The target is a glutathione peroxidase from an unclassified Phenylobacterium.

Target sequence: MSEETPPALPDRLSVDPNSPYYDADVLQRNVGVRFKGQDKTNVEEYCVSEGWVRLAVGNSKDRHGNALTMKLQGPVEPYYREG

Starting nanobody, numbered sequentially along the chain: EVQLVESGGGLVQAGDSLRLSCTASGRLSDTYSIAWFRQAPGKEREFVSVIRWSDRLTDYADSVRGRFSISADSAKNTVYLQMNSLKPEDTAVYYCAVDLRRVIGLSYEEELYSHWGQGTQVTVSS

The predicted pose of the binder on its target:
């Protein structure tokens, strides 16, 4: 566990370990994501500079077996949630 | 593949405590979250509490915060829900669920959960 000041939240963050934007140190913290000023709890990836979030669409898969996602454009504000 | 068995439900009086258990069969990945949901008769199933397996990060629905506590015992592959100061409105079937799809933060939405137990009844009389 880390009790020190957490790292700065990256511009882009993904839960996919195969993504270059995967960051286990950040992800193991209590990260929240606001999108268009409202908390979103189904975010798999965000990018602040490009202004989008990628949302999980439940556990559904497309016809190729890939997990369904939805990408929405808008202002993104990641933050560390208080316990 | 993963099967979940809840236990510990029952009939109690308002103000009592009760501890639910959820035991998983099979291996749990570090990326899994385990949650409790509940459904009262005639109502939608609602989030109660979640624990992230890898680091034990937890959260609770506002209606139970301060009264319920979720914990995990990895040696027993088991998650517990300690329910204190029970109220009649806590009456419900309690379901344990595990998600296999990770999101940033914690998994609050039932649609993210792929495997569910069959539920255990908790009844709180006044």
């Amino acid at each position: 566990m880390s009790e020190e000041t957490p790292p700065a939240l990256p511009d882009r963050l993904s839960v996919d370990p195969n993504s270059p934007y995967y960051d286990a140190d950040v992800l193991q913290r209590n990260v929240g994501v606001r999108f268009k000023g409202q908390d979103k709890t189904n975010v798999e990836e965000y990018c602040v500079s490009e202004g989008w979030v990628r949302l999980a669409v439940g556990n559904s898969k497309d016809r190729h077996g890939n997990a369904l996602t939805m990408k929405l454009q808008g202002p993104v504000e990641p933050y560390y949630r208080e316990g | 593949e993963v099967q979940l068995v809840e236990s510990g439900g029952g009939l109690v009086q308002a103000g009592d405590s009760l501890r639910l258990s959820c035991t998983a069969s099979g291996r749990l990945s570090d990326t899994y979250s385990i949650a409790w949901f509940r459904q009262a008769p005639g109502k939608e199933r609602e989030f109660v509490s979640v624990i992230r397996w890898s680091d034990r990060l937890t959260d609770y629905a506002d209606s139970v915060r301060g009264r319920f506590s979720i914990s995990a015992d990895s040696a027993k592959n088991t998650v517990y829900l300690q329910m204190n100061s029970l109220k009649p409105e806590d009456t419900a079937v309690y379901y344990c669920a595990v998600d296999l799809r990770r999101v940033i933060g914690l998994s609050y939405e039932e649609e993210l959960y792929s495997h569910w137990g069959q539920g255990t009844q908790v009844t709180v009389s006044s």

All structures and binding outcomes described here are computational predictions, not experimental measurements.

## Mutant 1

D55H+L112T+Y113S scores far below the parent, here the starting nanobody. In the parent, D55 of CDR2 grazes target Q28, while in CDR3 L112 rests against target G58 and the backbone of Y113 hydrogen-bonds to target N59. The model cannot place the mutant reliably, so the loss cannot be traced to a particular contact.

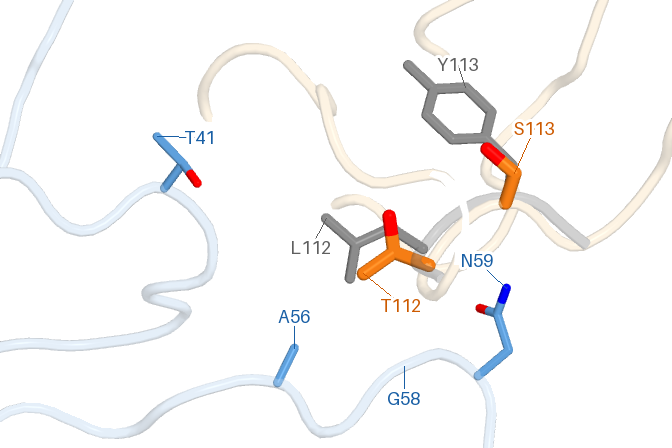
L112T and Y113S laid onto the parent's pose near target T41, A56, G58 and N59, with old side chains gray, new ones orange and target residues blue. Here and below, any dashes link polar atoms that lie close in one sampled model; some don't hold up in repeat predictions, and the text doesn't count them.

## Mutant 2

V103T+I104L+E109D is predicted to be tolerated, ranking about level with the parent, which is retained. Threonine stays against target N42, and aspartate keeps the hydrogen bond to target T41. Leucine, like isoleucine, lies among target L13, V15, V31, V43 and Y46 and pairs its backbone with that of V43. This largely hydrophobic patch seems to accept either isomer. New hydrogen bonds to target N30 and V31 bring no net gain.

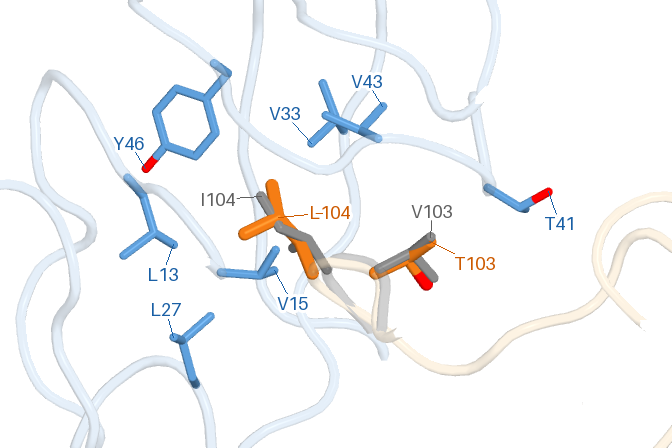
I104L and V103T with target L13, V15, T41, V43 and Y46.

## Mutant 3

With R101W+R102S+Y108F, predicted affinity falls sharply. The parent's R101, in CDR3, forms a salt bridge with target E44, lies along target A56 and A67, and hydrogen-bonds to the backbone of target G58 and L68. Tryptophan still hydrogen-bonds to E44 but loses the charge pairing and the backbone bonds, a plausible source of the damage. Binder S102 stays on target V15, and F108 shifts from target T41 to R81.

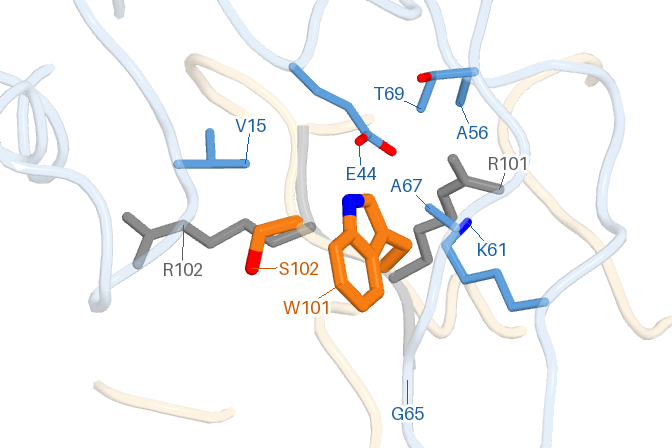
R101W and R102S with target V15, E44, A56, K61 and A67.

## Mutant 4

D55N+E109D+Y113A scores above the parent. Where D55 only brushed target Q28, asparagine hydrogen-bonds to its backbone. The amide can donate a hydrogen bond, as a carboxylate cannot, which may explain the gain. Binder D109 keeps the bond to target T41, and A113 keeps the backbone bond to target N59, which evidently needs no aromatic ring. All three substitutions are carried forward in the new parent.

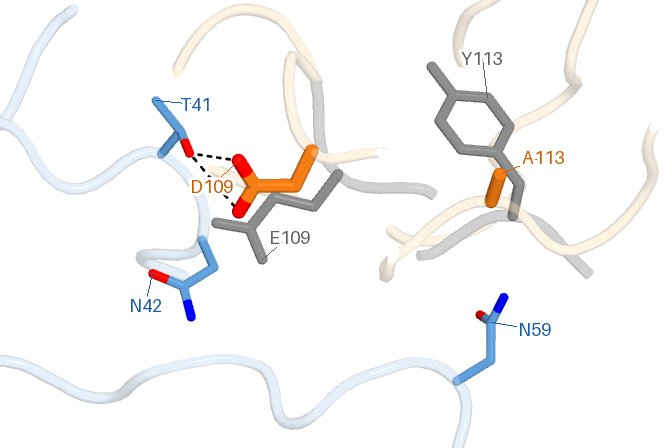
E109D and Y113A with target T41, N42 and N59.

## Mutant 5

R101S+I104F+Y108E is far less likely to bind, by the model, and yields no dependable complex. Serine cannot reproduce the salt bridge from binder R101 to target E44. Phenylalanine may be too bulky for the patch around target V15 and V43, and glutamate removes a ring that lay against target T41 and R81. Any of these could be responsible.

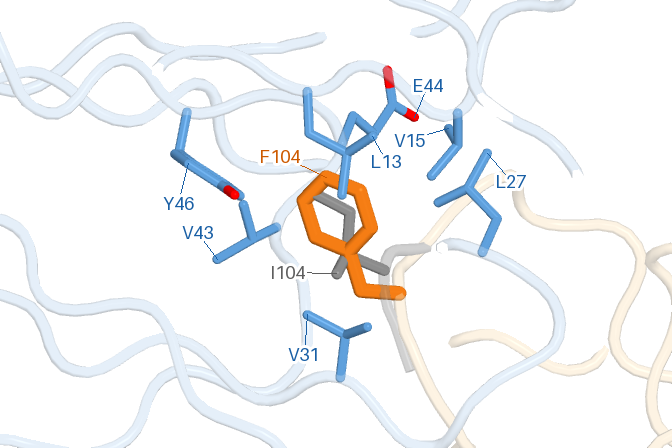
I104F with target L13, V15, V31, V43 and Y46.

## Mutant 6

R52Y+V103N+L112A ranks far lower than the parent, and its position on the target is uncertain. In the parent, R52 of CDR2 hydrogen-bonds to the backbone of target L27 and Q28, an arrangement tyrosine is unlikely to copy. Binder V103 and L112 both touch target N42, so the other substitutions probably strip nonpolar cover from the same spot.

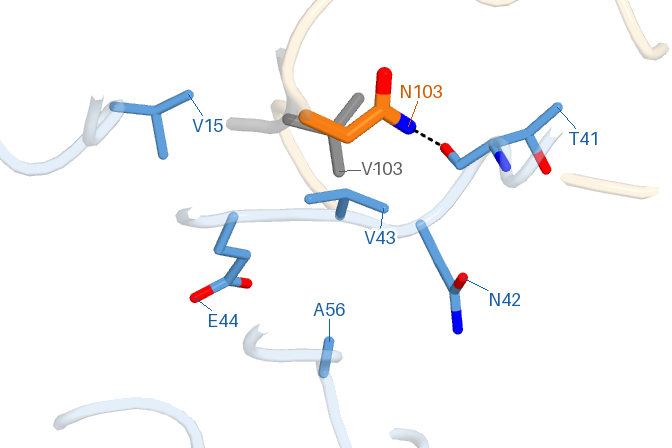
V103N with target T41, N42, V43 and E44.

## Mutant 7

Y32H+V103I+I104L is predicted to be advantageous and becomes the parent. Binder I103 remains on target N42 with a slightly larger nonpolar side chain. L104 keeps the hydrophobic patch and the backbone bond to target V43, but no longer touches target E44 and E45. Binder R102 now reaches target P17, while position 32 in CDR1 has no lasting contact before or after. A closer local fit may be the cause, though I104L brought no net gain in mutant 2.

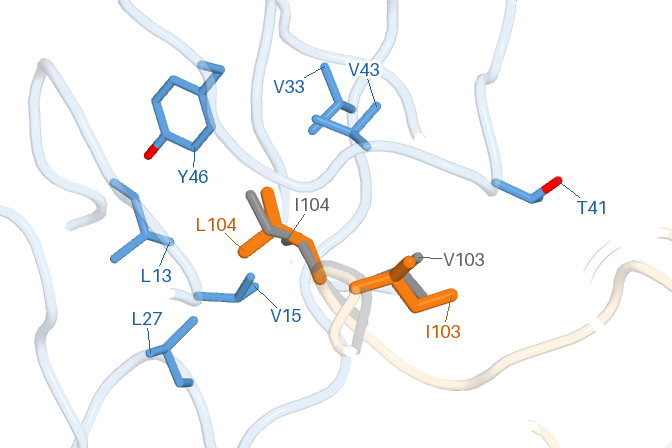
I104L and V103I with target L13, V15, T41, V43 and Y46.

## Mutant 8

Predicted affinity drops steeply with R102H+L106N+Y108W. Binder R102 lay across target V15 and P17, whereas the shorter histidine only skims V15 and E44. Tryptophan loses the hydrogen bond from binder Y108 to target N30 and the contact with target R81, and D109 lets go of target T41. Binder N106 preserves leucine's contacts with N30, so the damage more likely arises at positions 102 and 108.

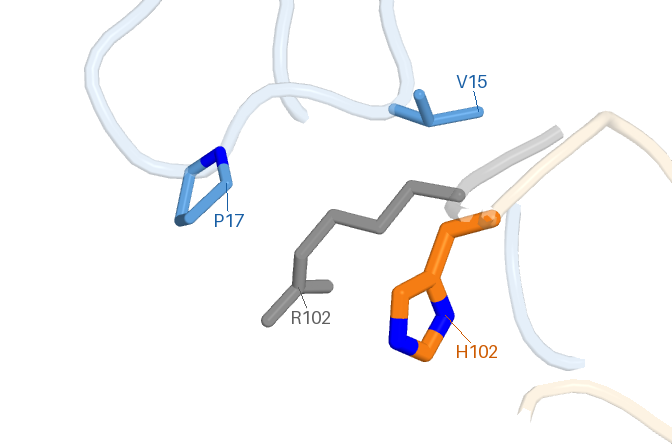
R102H with target V15 and P17.

## Mutant 9

I103L+L104Y+L106E is predicted to be severely damaging, and the model settles on no binding mode. Tyrosine brings a large ring and a hydroxyl to the hydrophobic patch that held binder L104, echoing the phenylalanine of mutant 5. Glutamate adds charge where L106 lay against target N30, and leucine alters the branching beside target N42. Their effects cannot be separated.

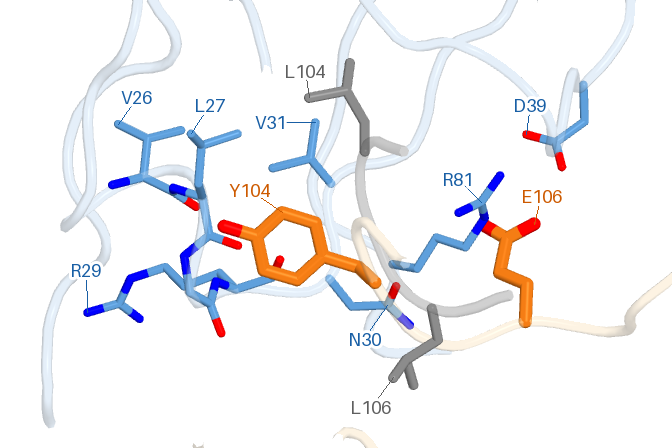
L104Y and L106E laid onto the parent's pose near target L27, R29, N30, V31 and R81.

## Mutant 10

L57F+G105L+L106F scores far below the parent, with no trustworthy placement. All three substitutions add bulk along one stretch of the target. In the parent, L57 of CDR2 leans on target R29 and N30, G105 passes lightly over target R29 to V31, and L106 meets N30 through both packing and a backbone hydrogen bond. Crowding is a reasonable explanation, particularly where glycine acquires a side chain.

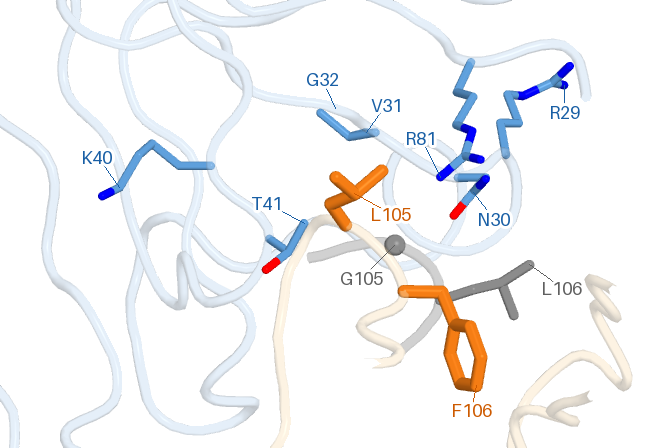
G105L and L106F with target R29, N30, V31 and T41.

## Mutant 11

For N55D+R101Y+L112F, predicted affinity falls a long way. Returning to aspartate removes the hydrogen bond to the backbone of target Q28. Binder Y101 still covers target A56 and A67, but has neither the salt bridge to target E44 nor arginine's backbone bonds. Binder F112 extends its contact to target A56 and V57, yet the added packing apparently cannot offset the lost polar interactions.

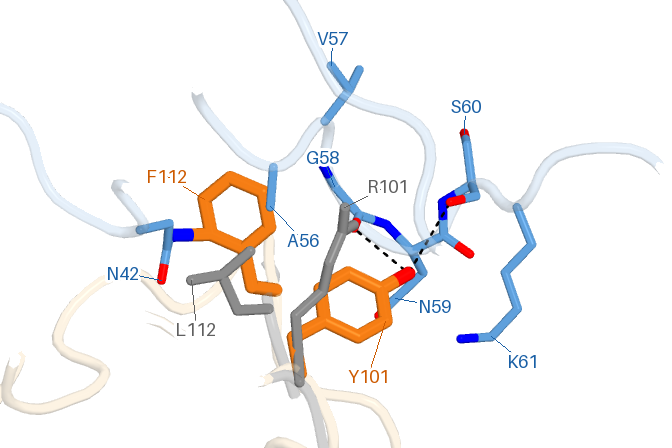
R101Y and L112F with target N42, A56, V57, G58 and N59.

## Mutant 12

T58A+D99K+L100E ranks higher than the parent and replaces it. None of these binder positions, 58 in CDR2 or 99 and 100 in CDR3, touches the target consistently before or after, so the contacts do not explain the gain. An indirect effect on loop shape is possible, since the last two immediately precede R101.

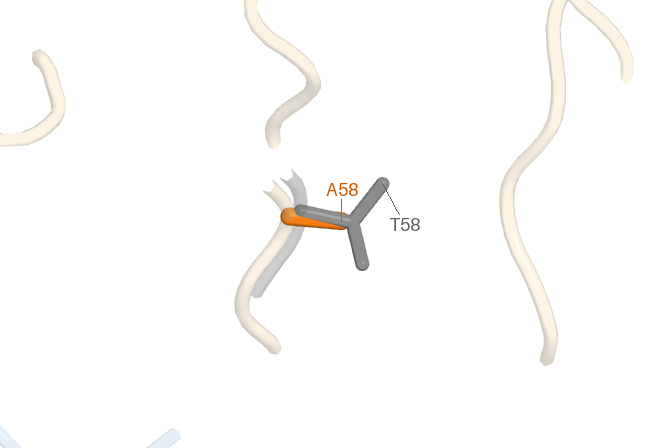
T58A, with no target residue close enough to be drawn.

## Mutant 13

By the model, S33T+I103T+L112E is much less likely to bind. Position 33 in CDR1 stays clear of the target, while binder T103 and E112 both form hydrogen bonds to target T41. However, E112 abandons leucine's contacts with target G58 and N59. Binder R52, R102 and Y108 also lose interactions with target Q28, P17 and N30, respectively. Threonine at 103 was tolerated in mutant 2, which makes the new charge at 112 the stronger suspect.

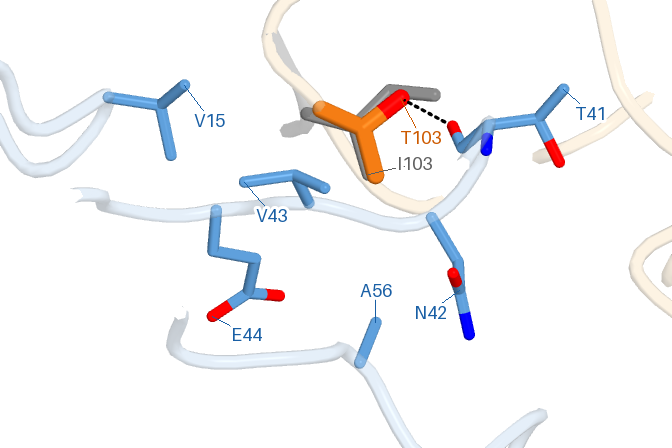
I103T with target T41, N42, V43 and E44.

## Mutant 14

R101I+I103V+D109T ranks far lower than the parent. Isoleucine gives up all of R101's interactions and makes only a glancing contact with target V15. Binder T109 loses the hydrogen bond to target T41. V103 still meets target N42, and valine served in earlier parents, so the losses at 101 and 109 probably matter more.

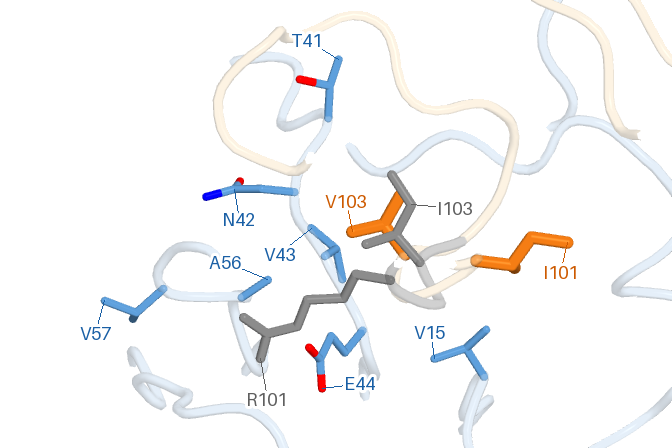
R101I and I103V with target V15, N42, V43, E44 and A56.

## Mutant 15

L104F+G105S+E111R is predicted to be highly damaging, and no reliable complex emerges. An aromatic residue at binder position 104 again coincides with loss of the pose, suggesting limited room in the hydrophobic patch. Serine may also crowd target R29 to V31 or restrict the loop. The charge reversal at 111 affects a residue only loosely in touch with target G58 and N59.

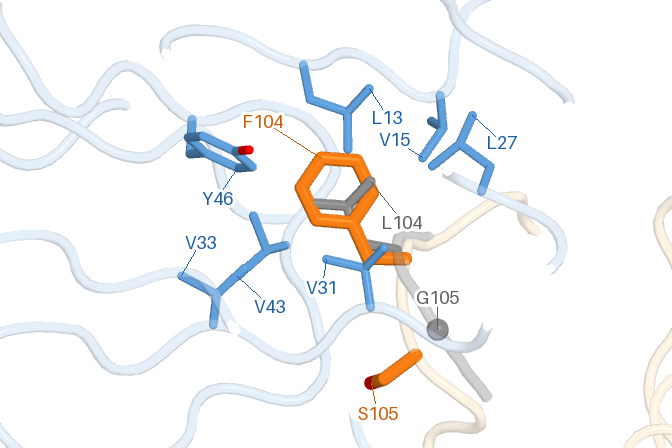
L104F and G105S with target L13, V15, V31, V43 and Y46.

## Mutant 16

R101I+L104I+D109N scores far below the parent. Binder I104 recovers the contacts it had in the starting design and is an unlikely culprit. I101 touches target N59 and A67 but cannot pair with target E44, and N109 loses the hydrogen bond to target T41. As in mutant 14, the arginine and the carboxylate disappear together, so their shares of the loss remain unknown.

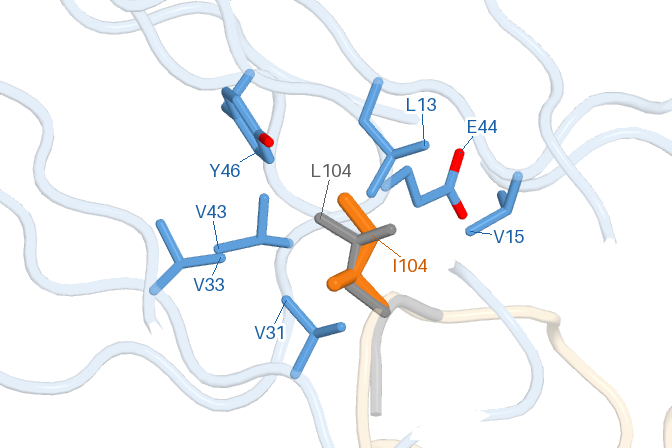
L104I with target L13, V15, V31, V43, E44 and Y46.

## What the target wants

The best design is mutant 12, which carries Y32H+D55N+T58A+D99K+L100E+V103I+I104L+E109D+Y113A. It ranks far higher than the starting nanobody, and its interface is modelled with confidence.

Final sequence: EVQLVESGGGLVQAGDSLRLSCTASGRLSDTHSIAWFRQAPGKEREFVSVIRWSNRLADYADSVRGRFSISADSAKNTVYLQMNSLKPEDTAVYYCAVKERRILGLSYDEELASHWGQGTQVTVSS

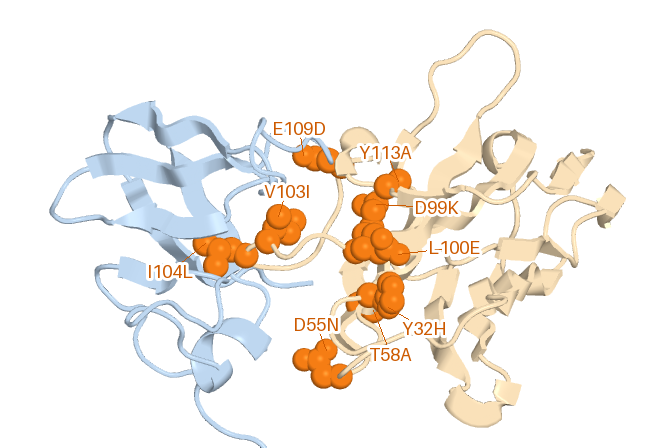
The final complex, with the target pale blue, the binder pale orange and side chains that differ from the start as orange spheres.

The predictions favor an interface carried by CDR3, although every mutant changes several residues and the preferences are therefore inferred. Binder position 101 calls for arginine, which pairs with target E44 and bonds to the backbone of target G58 and L68. Position 104 suits leucine or isoleucine, set among target L13, V15, V31, V43 and Y46.

Around these, the model prefers binder R102 over target V15 and P17, isoleucine or valine at 103 against target N42, and L112 between target N42 and G58. It also favors glycine at 105, L106 and Y108 beside target N30, and a carboxylate at 109 for target T41. Alanine suffices at 113, where the contact runs through the backbone. In CDR2, R52 and N55 supply hydrogen bonds to the target backbone around Q28, and L57 covers target R29 and N30.

The predictions argue against replacing binder R101 or L112, placing an aromatic ring at 104, or adding bulk at 105. New contacts elsewhere do not appear to make up for losing these features.